Binder design against a DUF3887 domain-containing protein from Tenacibaculum

Target sequence: MVHLKQQDKYIMKHLLLILIFTFFSCGKKGKETIEVKTSKQVEIESSIERKTNKNNSDCFQSRDSVKISSLLQKFSKEYLKKDMSEYLSENYIETFEKFPNELFEQALKNDAKPTFEIKEDDVDCNLLPVYYNYMVKIIDDGEEYSSESTLIFYFIKTKEGEILLEGMGAAG

Starting minibinder, 74 residues: SREEGDRTLRETARRIEEAETIEELIEISKFLIDFLPEFLMETKNDPEVLPPRDRQKLLKMKVRVQRILRILQQ

In silico complex, binder last:
């Protein structure tokens, strides 16, 4: 039952390889190796997008920004008061287990504001990064330093249109 | 560790290159879906080891592998 899938097998194989190779590409600062994609690489990535997104309503849309902002406001009011598990995807729970209370509190205490940009045409249109960028003041040996810190929430939109926290990252 | 995660990804690429059946690609894809959260968890608080851009690449990789797996299983 896979005769029509023979070409799909080769396409999927190459797509998997490209995903891994893209991770190892030494990106220039701000000039990622995506710019040097061959015509074949661009065509393959377009094929993934067409096959996975064409019949899929799980892309973030501009109107979802209100839902995202509402969720983020709910997080800031409730994360210390209740179990946040209902906002976490199964994948998030498997990887991170629970909402990152300490990192989120640090961001909020340093007046971080969430920023995000919805790109409806992106190949990863169902994954939305939200950035909390802030400065932390550190005193070391009596000297004051400022350190840049970032908390990242990665939201996913499910096929049913539900918005859940899929991942998180931190930088500082 | 970053080195162990990198080694695993390189070995996975070799497994993909050597795969001859859809079933093998399905199993490799399932392995990636299970491995990537472990790699992300091990590096979540160490931005000098795994910078935010690299972490975003791993999350995107997981999403894309999940889509590929759905296609392979049809």
């Amino acid at each position: 039952m896979v005769h029509l899938k023979q070409q799909d097998k080769y396409i999927m194989k190459h797509l998997l390889l490209i995903l891994i190779f893209t991770f190892f590409s030494c990106g220039k600062k701000g000039k990622e190796t995506i710019e040097v994609k061959t015509s074949k690489q661009v065509e393959i990535e377009s094929s993934i997008e067409r096959k996975t997104n064409k019949n899929n309503s799980d892309c973030f849309q501009s109107r979802d920004s209100v839902k995202i902002s509402s969720l983020l406001q709910k997080f800031s009011k409730e994360y210390l008061k209740k179990d946040m598990s209902e906002y976490l995807s199964e994948n998030y729970i498997e990887t991170f287990e629970k909402f990152p209370n300490e990192l989120f509190e640090q961001a909020l205490k340093n007046d971080a504001k969430p920023t995000f940009e919805i790109k409806e045409d992106d190949v990863d249109c169902n994954l939305l990064p939200v950035y909390y960028n802030y400065m932390v003041k550190i005193i070391d040996d009596g000297e004051e330093y400022s350190s840049e810190s970032t908390l990242i929430f990665y939201f996913i939109k499910t096929k049913e249109g539900e918005i859940l926290l899929e991942g998180m990252g931190a930088a500082g | 560790s970053r080195e162990e995660g990198d080694r695993t990804l390189r070995e996975t690429a070799r497994r993909i290159e050597e795969a001859e059946t859809i079933e093998e690609l399905i199993e490799i894809s399932k392995f990636l879906i299970d491995f990537l959260p472990e790699f992300l968890m091990e590096t979540k608080n160490d931005p000098e080891v795994l910078p935010p851009r690299d972490r975003q690449k791993l999350l995107k990789m997981k999403v894309r592998v999940q889509r590929i797996l759905r296609i392979l299983q049809q």

Initially, binder helices 1 and 3 share a hydrophobic stretch of target helix that includes Leu16, Ile20 and Phe23. Helix 2 touches target Thr95 and Phe96, while helix 3 also reaches target Asp124, Leu127 and Tyr154. All structures and effects on binding here are computational judgments of a modelled interface, not measurements. Each variant is built from and compared with the current lead, beginning with the starting design.

1. Problem: What do K60F and Q66M, both in binder helix 3, do together? Solution: They are predicted to boost binding greatly, and this variant becomes the current lead. The binder repositions, trading Lys60's salt bridge to target Asp124 for Phe60's packing against target Leu103, Ser149 and Ala170 through Gly172. Gln66 only grazes the target, whereas Met66 rests on its Phe96 and Pro100. Binder Arg55 also gains a salt bridge to target Glu102, and binder Gln56 a hydrogen bond to target Gln106. Hydrophobic side chains probably suit this largely nonpolar surface, though neither replacement can be credited alone.

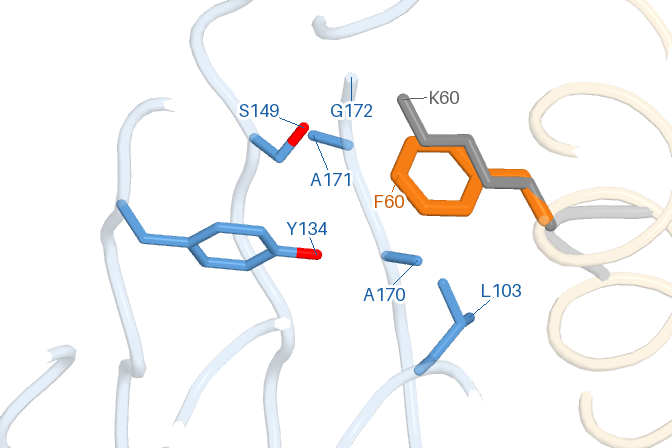
K60F, with the old binder laid onto the new pose, shows the old side chain in gray, the new in orange and target residues including Leu103, Ser149 and Ala170 in blue. Only one of the repeated predictions is pictured each time, with dashes for its possible hydrogen bonds; the description keeps to bonds found in a majority of the models.

2. Problem: How does the binder fare with L32D in helix 2 and R55N in helix 3? Solution: It is predicted to bind far worse, so the current lead stays. No reliable pose emerges. Asn55 lacks the charge for Arg55's salt bridge to target Glu102. Binder Leu32 has no consistent target contact, but a charge there might disturb the binder's own packing.

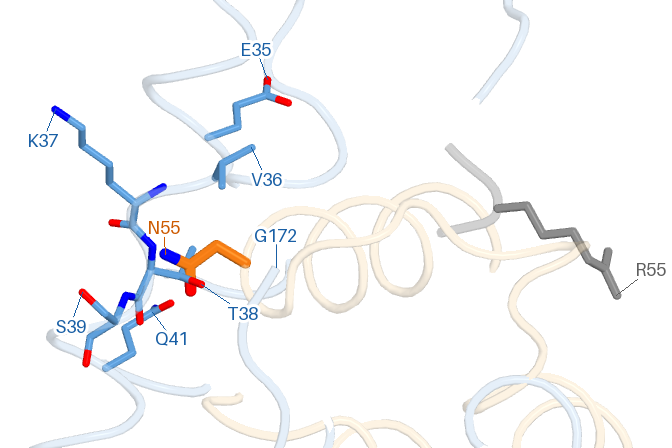
R55N, with the variant laid onto the earlier pose, appears with target residues including Glu35, Thr38 and Gln41.

3. Problem: What follows from F39Y in helix 2? Solution: The replacement is predicted to be neutral and is not kept. Neither ring makes lasting contact with the target, so the added hydroxyl presumably has little to act on.

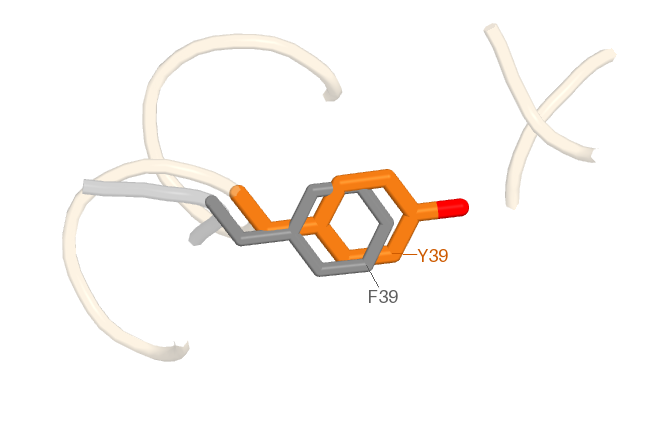
F39Y is shown with no target residue close enough to draw.

4. Problem: What is the effect of R10F and R15E in helix 1? Solution: The pair is predicted to diminish binding and is dropped. Binder Arg10 lies against target Phe24, which Phe10 merely brushes, and position 15 has no regular partner before or after. The binder moves, losing its links to target Glu102 and Gln106. An aromatic ring evidently need not pack better than arginine's long, flexible chain.

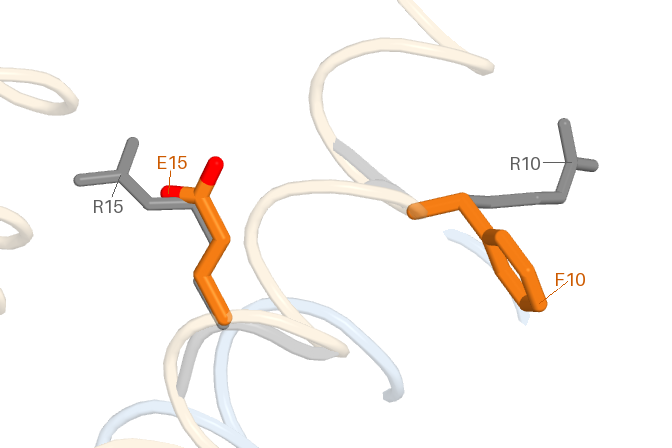
R10F and R15E are shown with the old binder laid onto the new pose and no target residue within drawing range.

5. Problem: What happens with T12V in helix 1 and V63P in helix 3? Solution: This variant is expected to be a stronger binder and becomes the current lead. Position 12 keeps touching target Ile20. Pro63 retains valine's contacts with target Met168, Gly169 and Ala170, exchanging target Pro100 for Leu103 and Leu151. Binder Met66 gains target Met168, although binder Met61 loses target Ile20 and Phe23. Proline usually strains a helix, but its compact ring may fit this surface. Its contribution is not isolated.

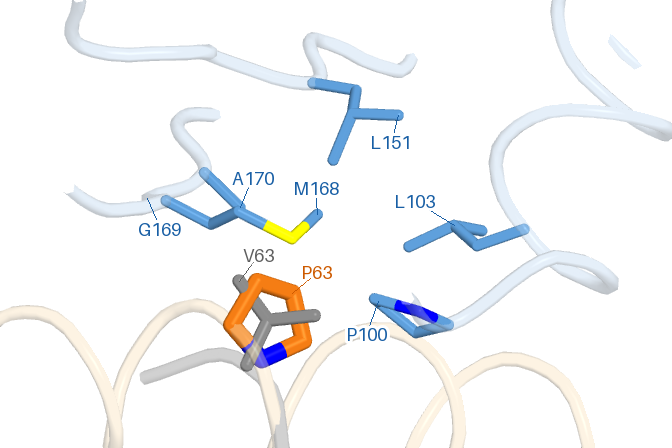
V63P is shown among target Pro100, Leu103, Leu151 and Met168 through Ala170.

6. Problem: How do I16E in helix 1 and R55N in helix 3 affect binding? Solution: They are predicted to be strongly deleterious and are discarded. The variant cannot be placed with confidence. Glu16 puts a charge where isoleucine nestles against target Lys13, Leu16 and Leu17, and Asn55 again gives up the bridge to target Glu102. Either or both could be responsible.

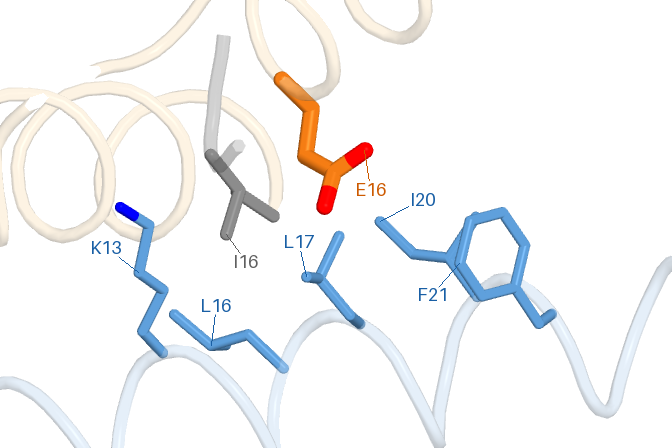
I16E, with the variant laid onto the earlier pose, appears with target residues including Lys13, Leu16 and Leu17.

7. Problem: What comes of L32H in helix 2 with R70Q in helix 3? Solution: A much weaker binder is expected, and the current lead stands. Leu32 only skims target Ile20, while His32 meets both it and target Phe24. Gln70 swaps arginine's salt bridge with target Glu166 for a hydrogen bond to that residue's backbone. The pose changes and helix 1 loses contacts with target Phe23 and Phe24, so crowding by histidine or the missing charge may be the cause.

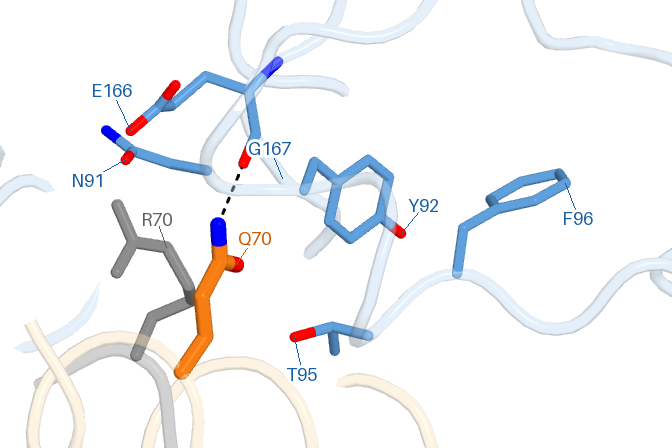
R70Q is shown near target residues including Tyr92, Phe96 and Glu166.

8. Problem: What does P37N in helix 2 do? Solution: It is predicted to be beneficial and joins the current lead. Pro37 has no consistent target partner, and Asn37 scarcely reaches target Phe96. Elsewhere, binder Arg53 gains a backbone hydrogen bond to target Asp140, while binder Leu50 leaves target Phe23. These contacts do not clearly explain the result; removing proline may relax the helix.

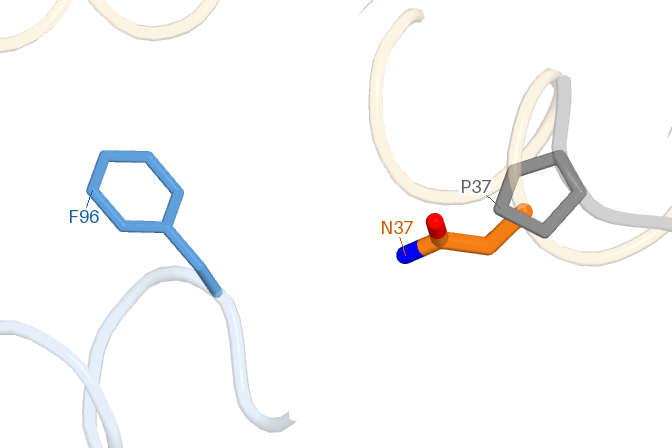
P37N is shown beside target Phe96.

9. Problem: How do F60H and M66Q in helix 3 compare with the current lead? Solution: The variant is predicted to bind worse and is set aside. His60 keeps phenylalanine's contacts and adds hydrogen bonds to target Ser149 and the backbone of target Ala171. Met66 touches target Tyr92, Phe96 and Met168, but Gln66 retains only Tyr92. Binder Leu59 and Pro63 also lose target Leu103. The new hydrogen bonds apparently cannot repay the lost nonpolar packing.

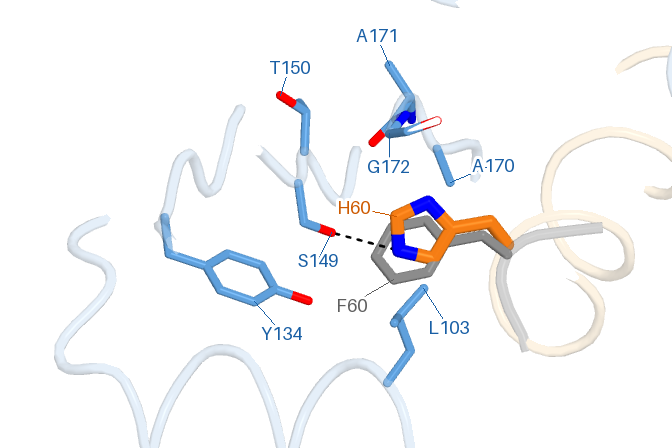
F60H is shown with target residues including Leu103, Ser149 and Ala171.

10. Problem: What results from Q56L and L72M in helix 3? Solution: They are predicted to diminish binding sharply, and neither is kept. Gln56 hydrogen-bonds to target Gln106 and touches target Ile138, whereas Leu56 finds no lasting partner in the altered pose. Position 72 contacts target Met12 either way, making the lost glutamine the likelier cause.

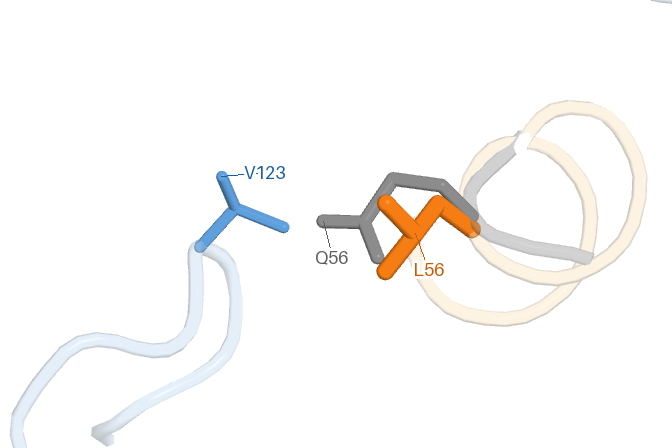
Q56L, with the old binder laid onto the new pose, appears with target Val123.

11. Problem: How does F60W in helix 3 fare? Solution: It is predicted to be highly deleterious, so Phe60 stays. Phenylalanine sits against target Leu103, Ser149 and Ala170, but tryptophan ends up on target Leu19 as the binder shifts. Binder Arg53 also loses target Asp140. The double ring is probably too large for phenylalanine's site.

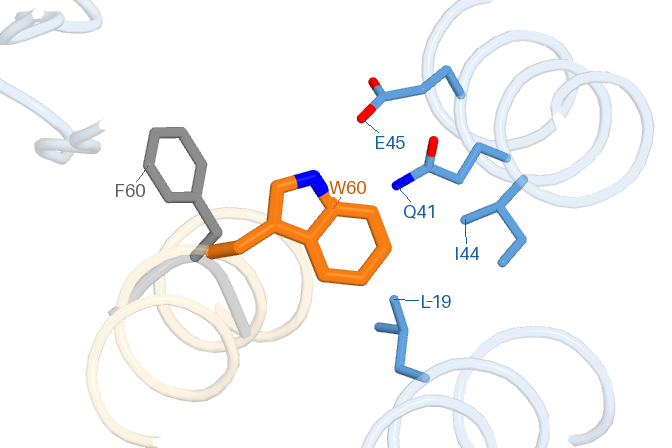
F60W, with the old binder laid onto the new pose, appears with target Leu19, Gln41, Ile44 and Glu45.

12. Problem: What do E17L in helix 1 and M66V in helix 3 bring? Solution: The variant is expected to be a far weaker binder and is dropped. Position 17 keeps its contacts with target Lys13 and Leu17. Val66 touches target Thr95 and Phe96 but misses methionine's partners Tyr92 and Met168, and binder Ile33 loses target Phe96. Short, branched valine may lack the necessary reach, and it is also less suited to helices.

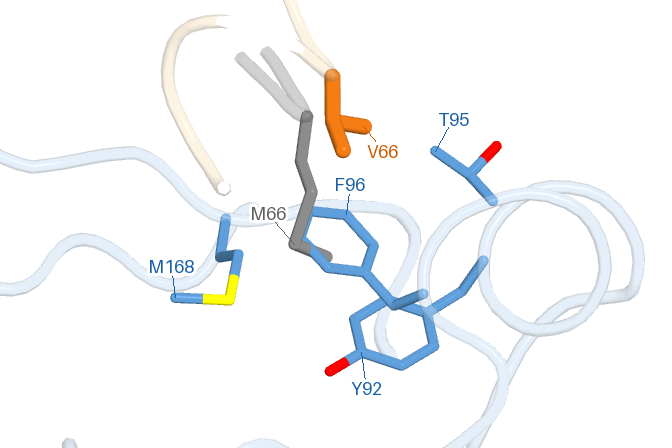
M66V is shown with target Tyr92, Thr95, Phe96 and Met168.

13. Problem: What is the outcome of V12S in helix 1 with I22T in helix 2? Solution: Predicted binding is about the same, and the current lead is retained. Position 12 loosens its contact with target Ile20, as does position 22 with target Lys9, which binder Leu25 now touches. Both positions seem to tolerate small polar residues.

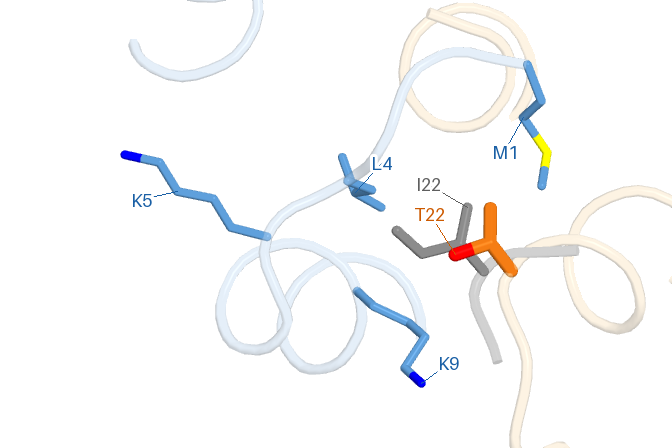
I22T is shown near target Met1, Leu4, Lys5 and Lys9.

14. Problem: How does binding respond to D6E in helix 1 and P63V in helix 3? Solution: The variant is predicted to bind much worse and is not adopted. Position 6 stays on target Phe24. The binder moves, however, and Val63 meets target Leu127 in place of proline's partners Leu103 and Met168 through Ala170. This supports a preference for proline, although valine reaches much of that patch in variant 1, so D6E or the intervening replacements may also matter.

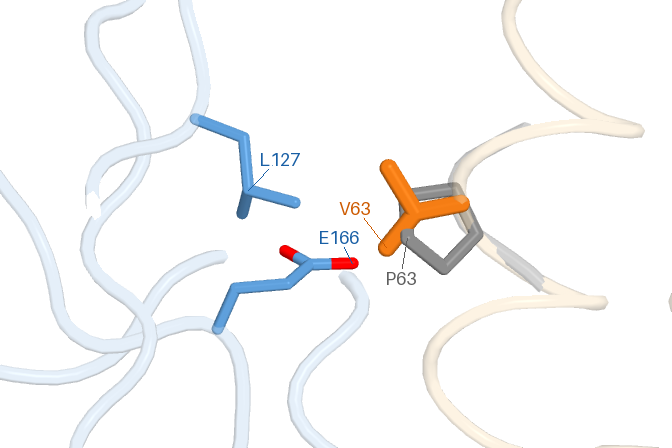
P63V, with the old binder laid onto the new pose, appears with target Leu127 and Glu166.

15. Problem: What about I22L in helix 2 with P63E in helix 3? Solution: The pair is predicted to diminish binding greatly and is discarded. Position 22 still touches target Lys9. Glu63 hydrogen-bonds to target Asn101, but loses target Met168 and Gly169 and sits near the negative charge of target Glu97. Binder Met66 also loses target Tyr92 and Met168. Repulsion and poorer packing plausibly outweigh the new bond.

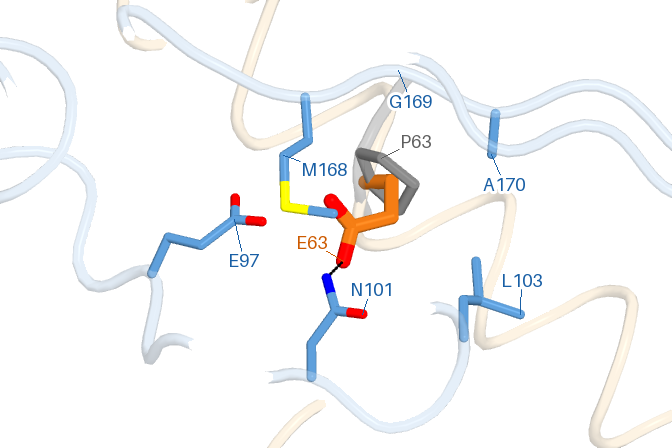
P63E is shown with target residues including Glu97, Asn101 and Leu103.

16. Problem: What effect does E17D in helix 1 have? Solution: It is predicted to be neutral, leaving the current lead in place. The shorter Asp17 loses contact with target Leu17 but preserves the backbone hydrogen bond to target Lys13, suggesting that this side chain contributes little.

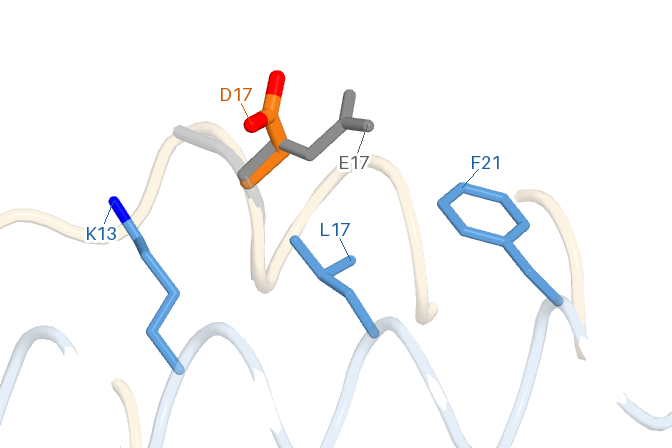
E17D is shown beside target Lys13, Leu17 and Phe21.

The best design overall is variant 8, which carries T12V, P37N, K60F, V63P and Q66M. It has a confidently modelled interface and is predicted to bind far better than the start.

Final sequence: SREEGDRTLREVARRIEEAETIEELIEISKFLIDFLNEFLMETKNDPEVLPPRDRQKLLFMKPRVMRILRILQQ

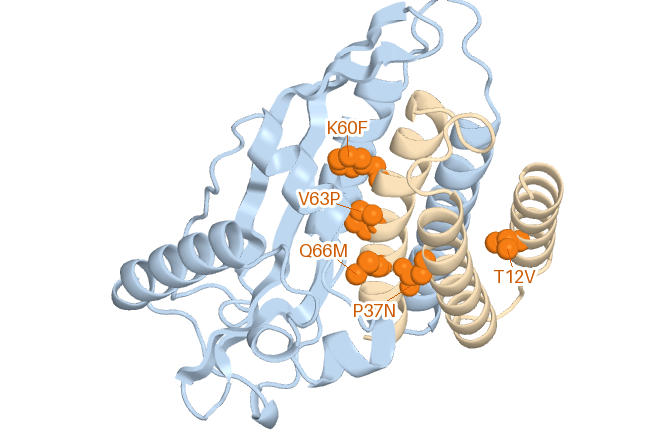
The whole final complex shows the target in pale blue and the binder in pale orange, with side chains that differ from the start as orange spheres.

The predictions favor a binder that covers the target's hydrophobic helix from Met12 to Phe24 with nonpolar residues such as Leu9, Ile16, Leu58 and Ile68, while helix 3 also fills the surface around target Phe96, Leu103 and Met168 through Ala170. There they favor a single nonpolar ring at binder position 60, compact proline at 63 and a long, flexible hydrophobic chain at 66. Around this packing they favor matched polar partners: binder Arg55, Gln56 and Arg70 with target Glu102, Gln106 and Glu166, respectively. Asparagine is preferred to proline at binder position 37, while 12, 17, 22 and 39 show some tolerance.

They disfavor tryptophan at binder position 60, acidic residues at 16, 32 or 63, valine or glutamine at 66, and loss of those polar pairs. Most of these preferences are inferred from paired replacements; only the predicted gain from P37N and the predicted loss from F60W are traced to a single change.